Side-chain edits in a minibinder for glia maturation factor beta

The target is mouse glia maturation factor beta, a protein of the ADF/cofilin fold.

Target sequence: SESLVVCDVAEDLVEKLRKFRFRKETHNAAIIMKIDKDERLVVLDEELEGVSPDELKDELPERQPRFIVYSYKYQHDDGRVSYPLCFIFSSPVGCKPEQQMMYAGSKNKLVQTAELTKVFEIRNTEDLTEEWLREKLGFFH

Starting binder, 91 residues: SEAEEELRRARERLVVAMKLVMREAARRPSPFNRRIYRNLAYIAEVFEEGDDGYVYRMPQLGEDALEVEMDPREKREVAAAFRAYIEAAYR

Predicted complex (target, then binder):
Amino acid sequence: SESLVVCDVAEDLVEKLRKFRFRKETHNAAIIMKIDKDERLVVLDEELEGVSPDELKDELPERQPRFIVYSYKYQHDDGRVSYPLCFIFSSPVGCKPEQQMMYAGSKNKLVQTAELTKVFEIRNTEDLTEEWLREKLGFFH
Amino acid sequence: SEAEEELRRARERLVVAMKLVMREAARRPSPFNRRIYRNLAYIAEVFEEGDDGYVYRMPQLGEDALEVEMDPREKREVAAAFRAYIEAAYR
């Protein structure tokens, strides 16, 4: 392609991301987002409550990209619980190149809008496991 | 009570620490530092109102805050302030 498509974030999604970033609920939660090609917008796909990493994985299409913001219940060694927030870009190897380019070109704007600092990518939905996520969140320090 | 007073002092200490991190982040703008600044600004404001509803977000916020470049003495105080608040609030 001669240029990367950069999609805006739908305004209702901007507000939902802001509320999600500052949520007080004490259980896993995810926002799954997709690109509306015709409107050239990043829009809400699905909201999930109480989903483990494995359950979240099962909600992702194997051959289409998705963006995810995930609040994950992390049990620390001392028994304390926290809910770190992270951004996950699912870009499976089986995606159409045009879709992959559109999502890749729009990722940074969405990450900026979500204002999250932990940003991860997966190239296969099967890579989204609890073990992988715990390692990425850096809880070995 | 004694526990309530300890939490109040820890919250006040943490607000001061968050404002220190915000000033350091503002000195060298980057996408990361701008995000930290905005998140800390919101939380500091909520804490000044006495709202402890974000306690379970504090471990990650503390880790992020400590990635902002700052003097080692200040970094130790910021870490201590987050820890003290988390310990008081988890009680």

The site spans target helices, strands and loops, mainly Phe20 to Lys24, Arg80 to Leu85 and Gln112 to Lys118. Every structure and every effect on binding described here comes from computation, not experiment.

Each step edits the parent sequence, meaning the best design so far, and is compared with it. Residues belong to the binder unless assigned to the target.

1. Is p.Tyr42Phe predicted to strengthen or weaken binding? Result: Neither; predicted binding stays about the same, and the parent sequence stands. Either ring on helix 2 rests against target Phe22, so the hydroxyl appears dispensable.

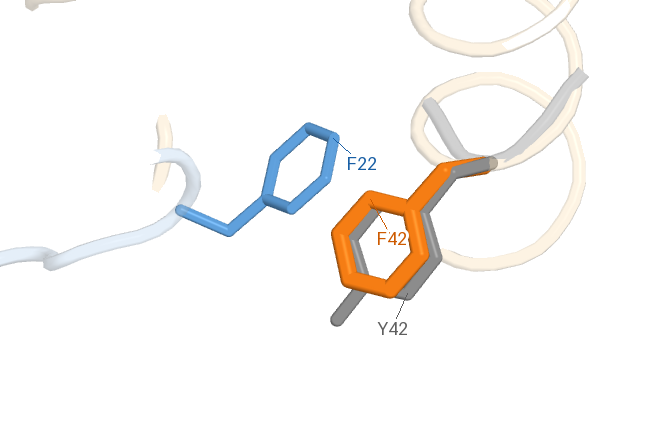
The edit p.Tyr42Phe beside target Phe22, with the old side chain gray, the new one orange and the target blue. Dashes in these pictures mark polar contacts in a single prediction; the text goes by what most predictions agree on, which may be fewer bonds.

2. Is it true that p.Arg35Ala would leave binding unaffected? Result: No, predicted binding rises greatly, and this variant becomes the parent sequence. On helix 2, Arg35 lies against target Glu115 and hydrogen-bonds to the backbone of target Leu116; alanine keeps only the first contact. Arg57 also ceases to sit near the like charge of target Arg23. Less crowding or repulsion may explain the gain.

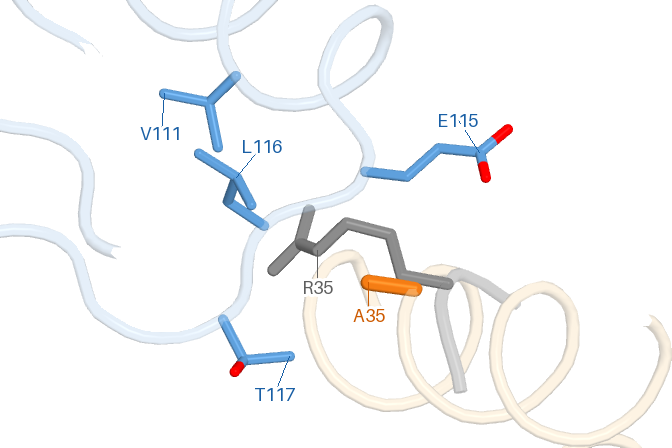
The edit p.Arg35Ala with target Val111, Glu115, Leu116 and Thr117.

3. Would p.Tyr42Phe/p.Ile43Tyr be preferred over the parent sequence? Result: Yes, it is predicted to bind slightly better, and both edits carry forward. Phe42 keeps the contact with target Phe22, and Tyr43 reaches that ring too, where the parent's Ile43 has no stable contact. Since p.Tyr42Phe alone is neutral in step 1, the added aromatic ring is the likelier contributor.

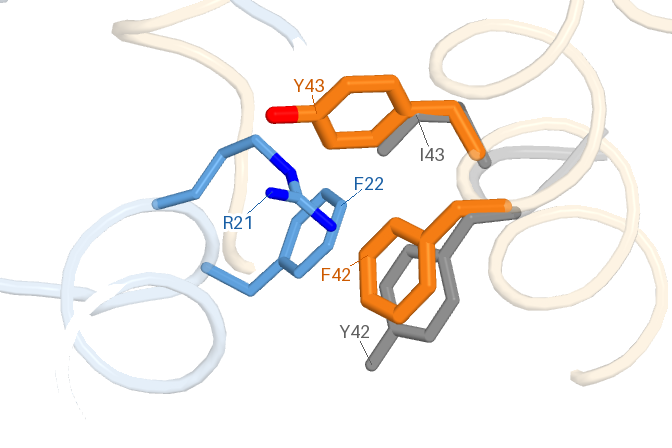
The edits p.Tyr42Phe/p.Ile43Tyr with target Arg21 and Phe22.

4. What would you expect p.Arg38Asn/p.Tyr56Gly to do to binding? Result: Probably nothing; the prediction hardly moves, and neither edit is kept. On helix 2, position 38 trades its salt bridge to target Glu115 for a hydrogen bond. On helix 3, Gly56 loses the ring's packing against target Tyr83 but preserves their backbone hydrogen bond. Arg34 gains a salt bridge to target Glu115, perhaps compensating.

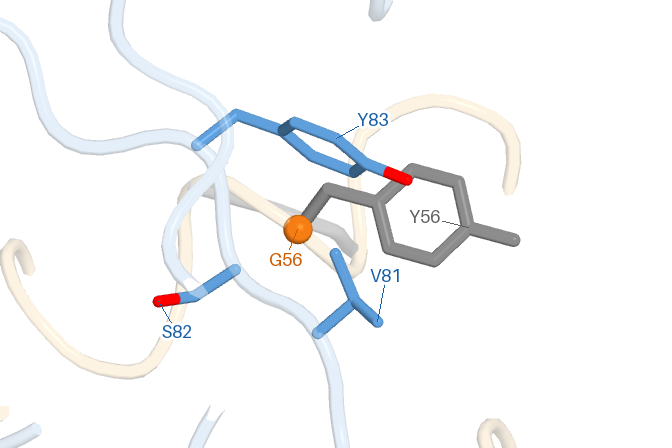
The edit p.Tyr56Gly with target Val81, Ser82 and Tyr83.

5. Does p.Ala35Arg/p.Arg38Asn leave binding better or worse than in the parent sequence? Result: Far worse in the prediction, so the pair is dropped. In the parent, both positions touch target Glu115, and Arg38 pairs with its charge. The variant cannot be placed reliably on the target, so its contacts offer no explanation.

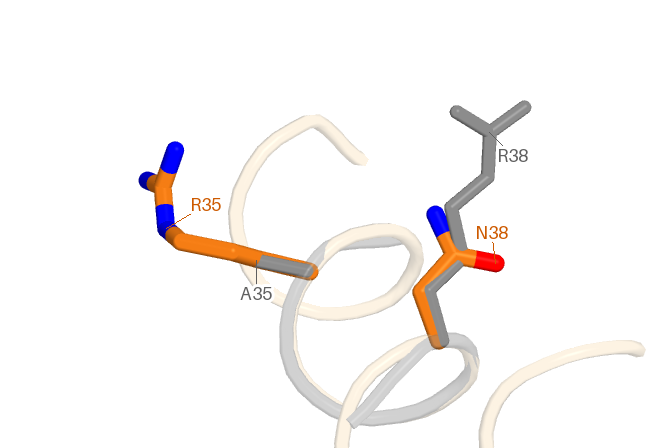
The edits p.Ala35Arg/p.Arg38Asn, with the parent binder overlaid on the new pose.

6. Does p.Arg38Asn alone make the binder hold more tightly or more loosely? Result: Far more loosely, as modelled, and the parent sequence stays. The salt bridge to target Glu115 again becomes a hydrogen bond, but Arg34 supplies no replacement, and Tyr56 loses its backbone bond to target Tyr83. These differences may explain why the same edit is tolerated in step 4.

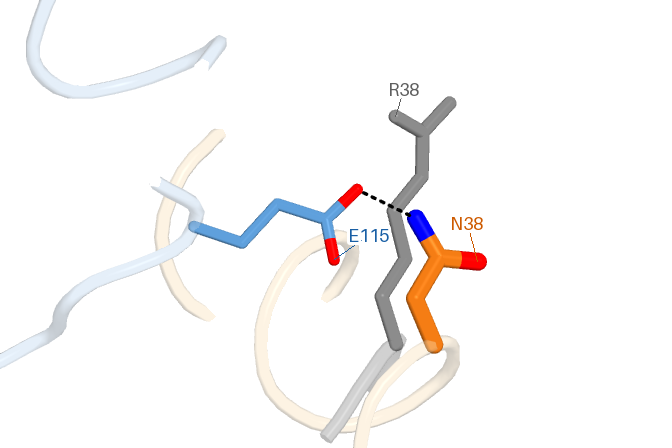
The edit p.Arg38Asn with target Glu115.

7. Is p.Tyr56Gly/p.Gln60His predicted to strengthen or weaken binding? Result: Predicted to weaken it, so neither edit is kept. Gly56 retains only the backbone bond to target Tyr83. Further along helix 3, Gln60 hydrogen-bonds to the backbone of target Leu85, whereas histidine bonds to target Ser82 and Lys118. Arg57 also loses contact with target Ser71 and Leu85. This step alone cannot apportion the loss.

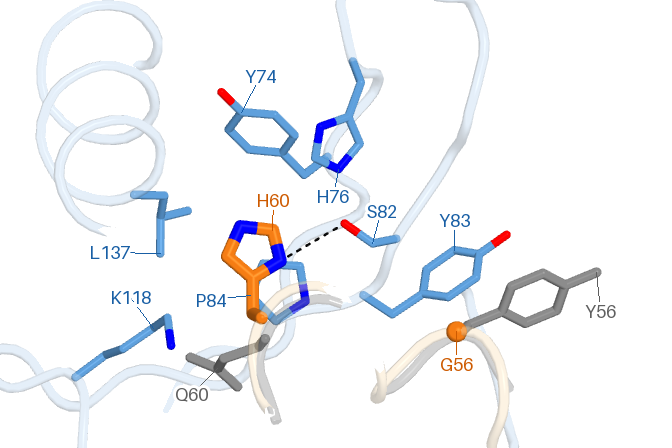
The edits p.Tyr56Gly/p.Gln60His with target Tyr74, Ser82, Tyr83, Pro84 and Lys118.

8. Is it true that p.Arg57Leu would leave binding unaffected? Result: No, predicted binding drops sharply, and arginine stays. From helix 3, Arg57 hydrogen-bonds to target Ser71 and the backbone of target Tyr83 while leaning on target Leu85. Leucine packs against target Tyr83 and Leu85, but its side chain cannot donate hydrogen bonds, suggesting that packing alone is insufficient here.

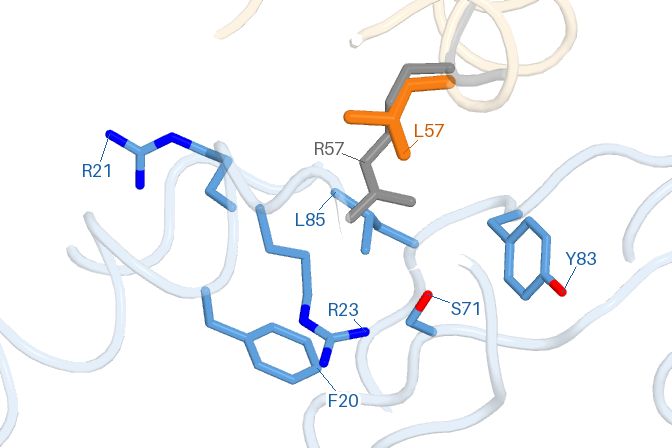
The edit p.Arg57Leu with target Arg23, Ser71, Tyr83 and Leu85.

9. Would p.Tyr56Gly alone be preferred over the parent sequence? Result: No; predicted binding is about equal, and the parent sequence stands. Ring packing against target Tyr83 disappears while the backbone hydrogen bond survives. Position 56 seems to work chiefly through its main chain.

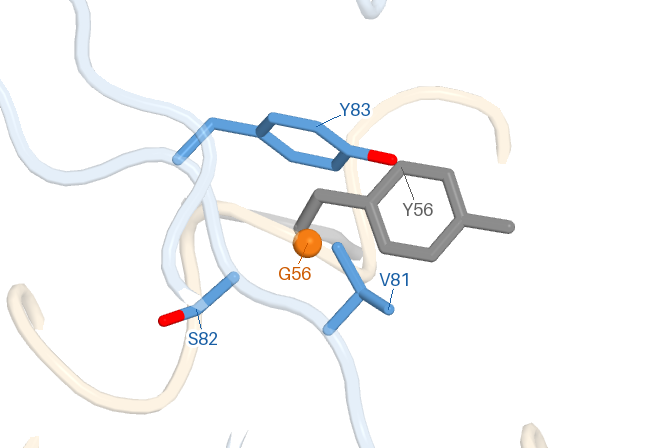
The edit p.Tyr56Gly with target Val81, Ser82 and Tyr83.

10. What would you expect p.Tyr43Val/p.Arg57Trp to do to binding? Result: Weaken it greatly, by prediction, so both edits are discarded. The shorter Val43 loses steady contact with target Phe22. Trp57 lies against target Arg21, Phe22 and Leu85 but lacks arginine's hydrogen bonds. That echoes step 8, although either edit could contribute.

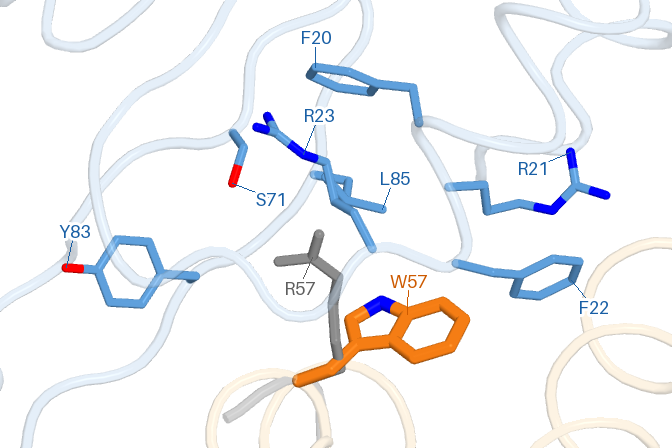
The edit p.Arg57Trp with target Arg21, Phe22, Ser71, Tyr83 and Leu85.

11. Does p.Gly53Asp/p.Tyr90Arg leave binding better or worse? Result: Far worse, as computed, and the parent sequence stays. In a loop, Asp53 forms a salt bridge with target Lys24, which glycine only grazes. On helix 4, however, Tyr90 rests on target Arg80 and Val81 and bonds to the latter's backbone, while Arg90 merely brushes target Val81. Losing the tyrosine may outweigh the new charge pair, but neither edit is tested alone.

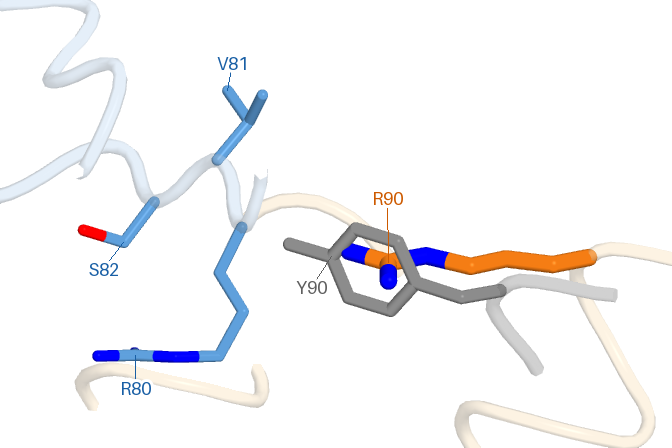
The edit p.Tyr90Arg with target Arg80, Val81 and Ser82.

12. Does the p.Glu87Asp variant bind more tightly or more loosely than the parent sequence? Result: Slightly more tightly in the prediction, and the edit carries forward. On helix 4, Glu87 scarcely meets target Arg80, whereas Asp87 forms a salt bridge with it. The shorter side chain presumably positions the same charge better.

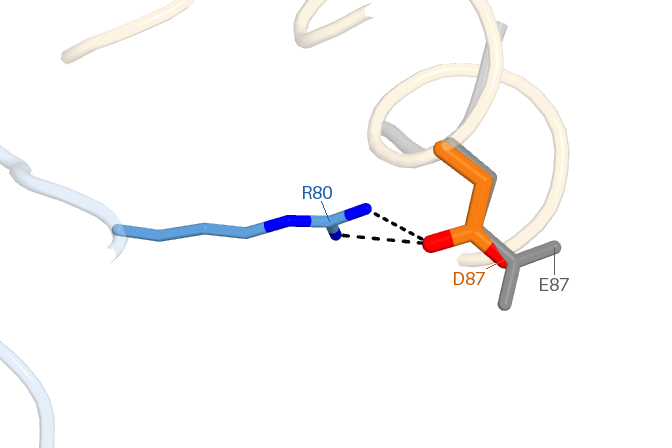
The edit p.Glu87Asp with target Arg80.

13. Is p.Gln60His predicted to strengthen or weaken binding? Result: Predicted to weaken it, so glutamine stays. Histidine keeps contact with target Pro84 and adds target Tyr74, Ser82 and Lys118, but gives up target Phe139 and the bond to the backbone of target Leu85. As in step 7, the new contacts apparently fail to replace the old.

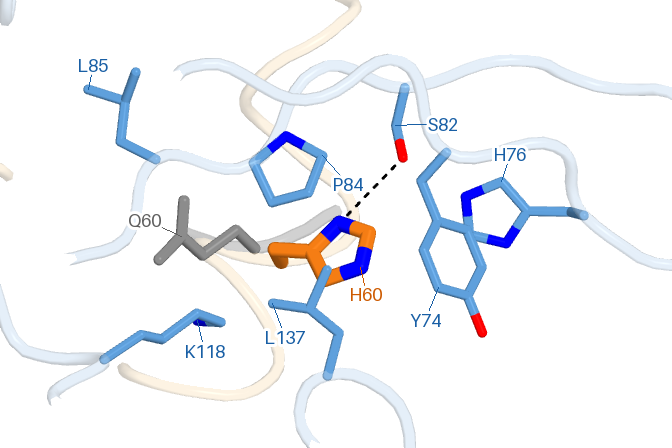
The edit p.Gln60His with target Tyr74, Ser82, Pro84, Leu85 and Lys118.

14. Is it true that p.Tyr54Glu would leave binding unaffected? Result: No, predicted binding falls steeply, and the edit is dropped. From its loop, Tyr54 lies against target Phe22 and Lys24 and hydrogen-bonds to the former's backbone. Glutamate probably cannot replace that ring, though the variant's placement is too uncertain to show new contacts.

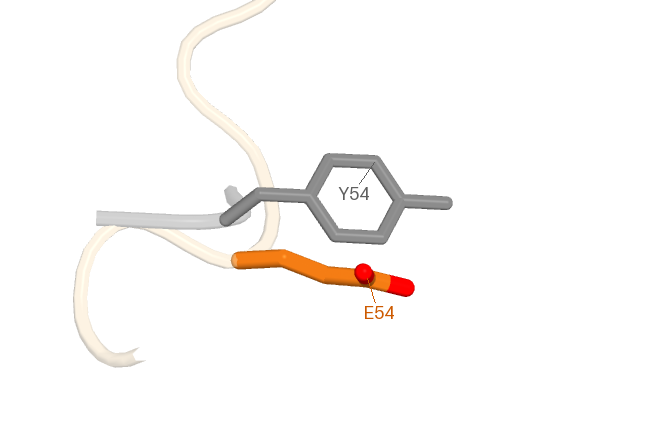
The edit p.Tyr54Glu, with the parent binder overlaid on the new pose.

The best design overall comes from step 12 and carries p.Arg35Ala/p.Tyr42Phe/p.Ile43Tyr/p.Glu87Asp. It is predicted to bind far better than the starting binder, with a confidently modelled interface.

Final sequence: SEAEEELRRARERLVVAMKLVMREAARRPSPFNRAIYRNLAFYAEVFEEGDDGYVYRMPQLGEDALEVEMDPREKREVAAAFRAYIDAAYR

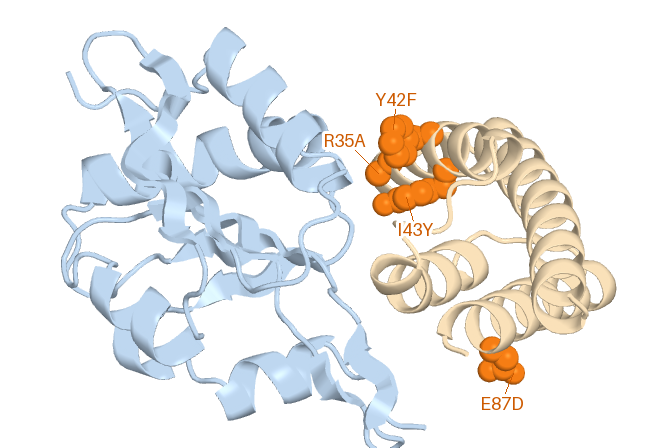
The final complex, with the target pale blue, the binder pale orange and side chains that differ from the start as orange spheres.

What does this target want from a binder? The predictions favor aromatic rings around target Phe22: Tyr54, either phenylalanine or tyrosine at 42, and probably Tyr43. Near target Glu115, they favor a small alanine at 35 and a positive partner, supplied by Arg38. Along target Arg80 to Leu85, they favor the hydrogen bonds of Arg57 and Gln60, main-chain pairing at 56, probably Tyr90 and, modestly, the short acidic Asp87.

They disfavor arginine at 35, asparagine at 38 on its own, glutamate at 54, a hydrophobic replacement at 57, histidine at 60, and Asp53 combined with Arg90.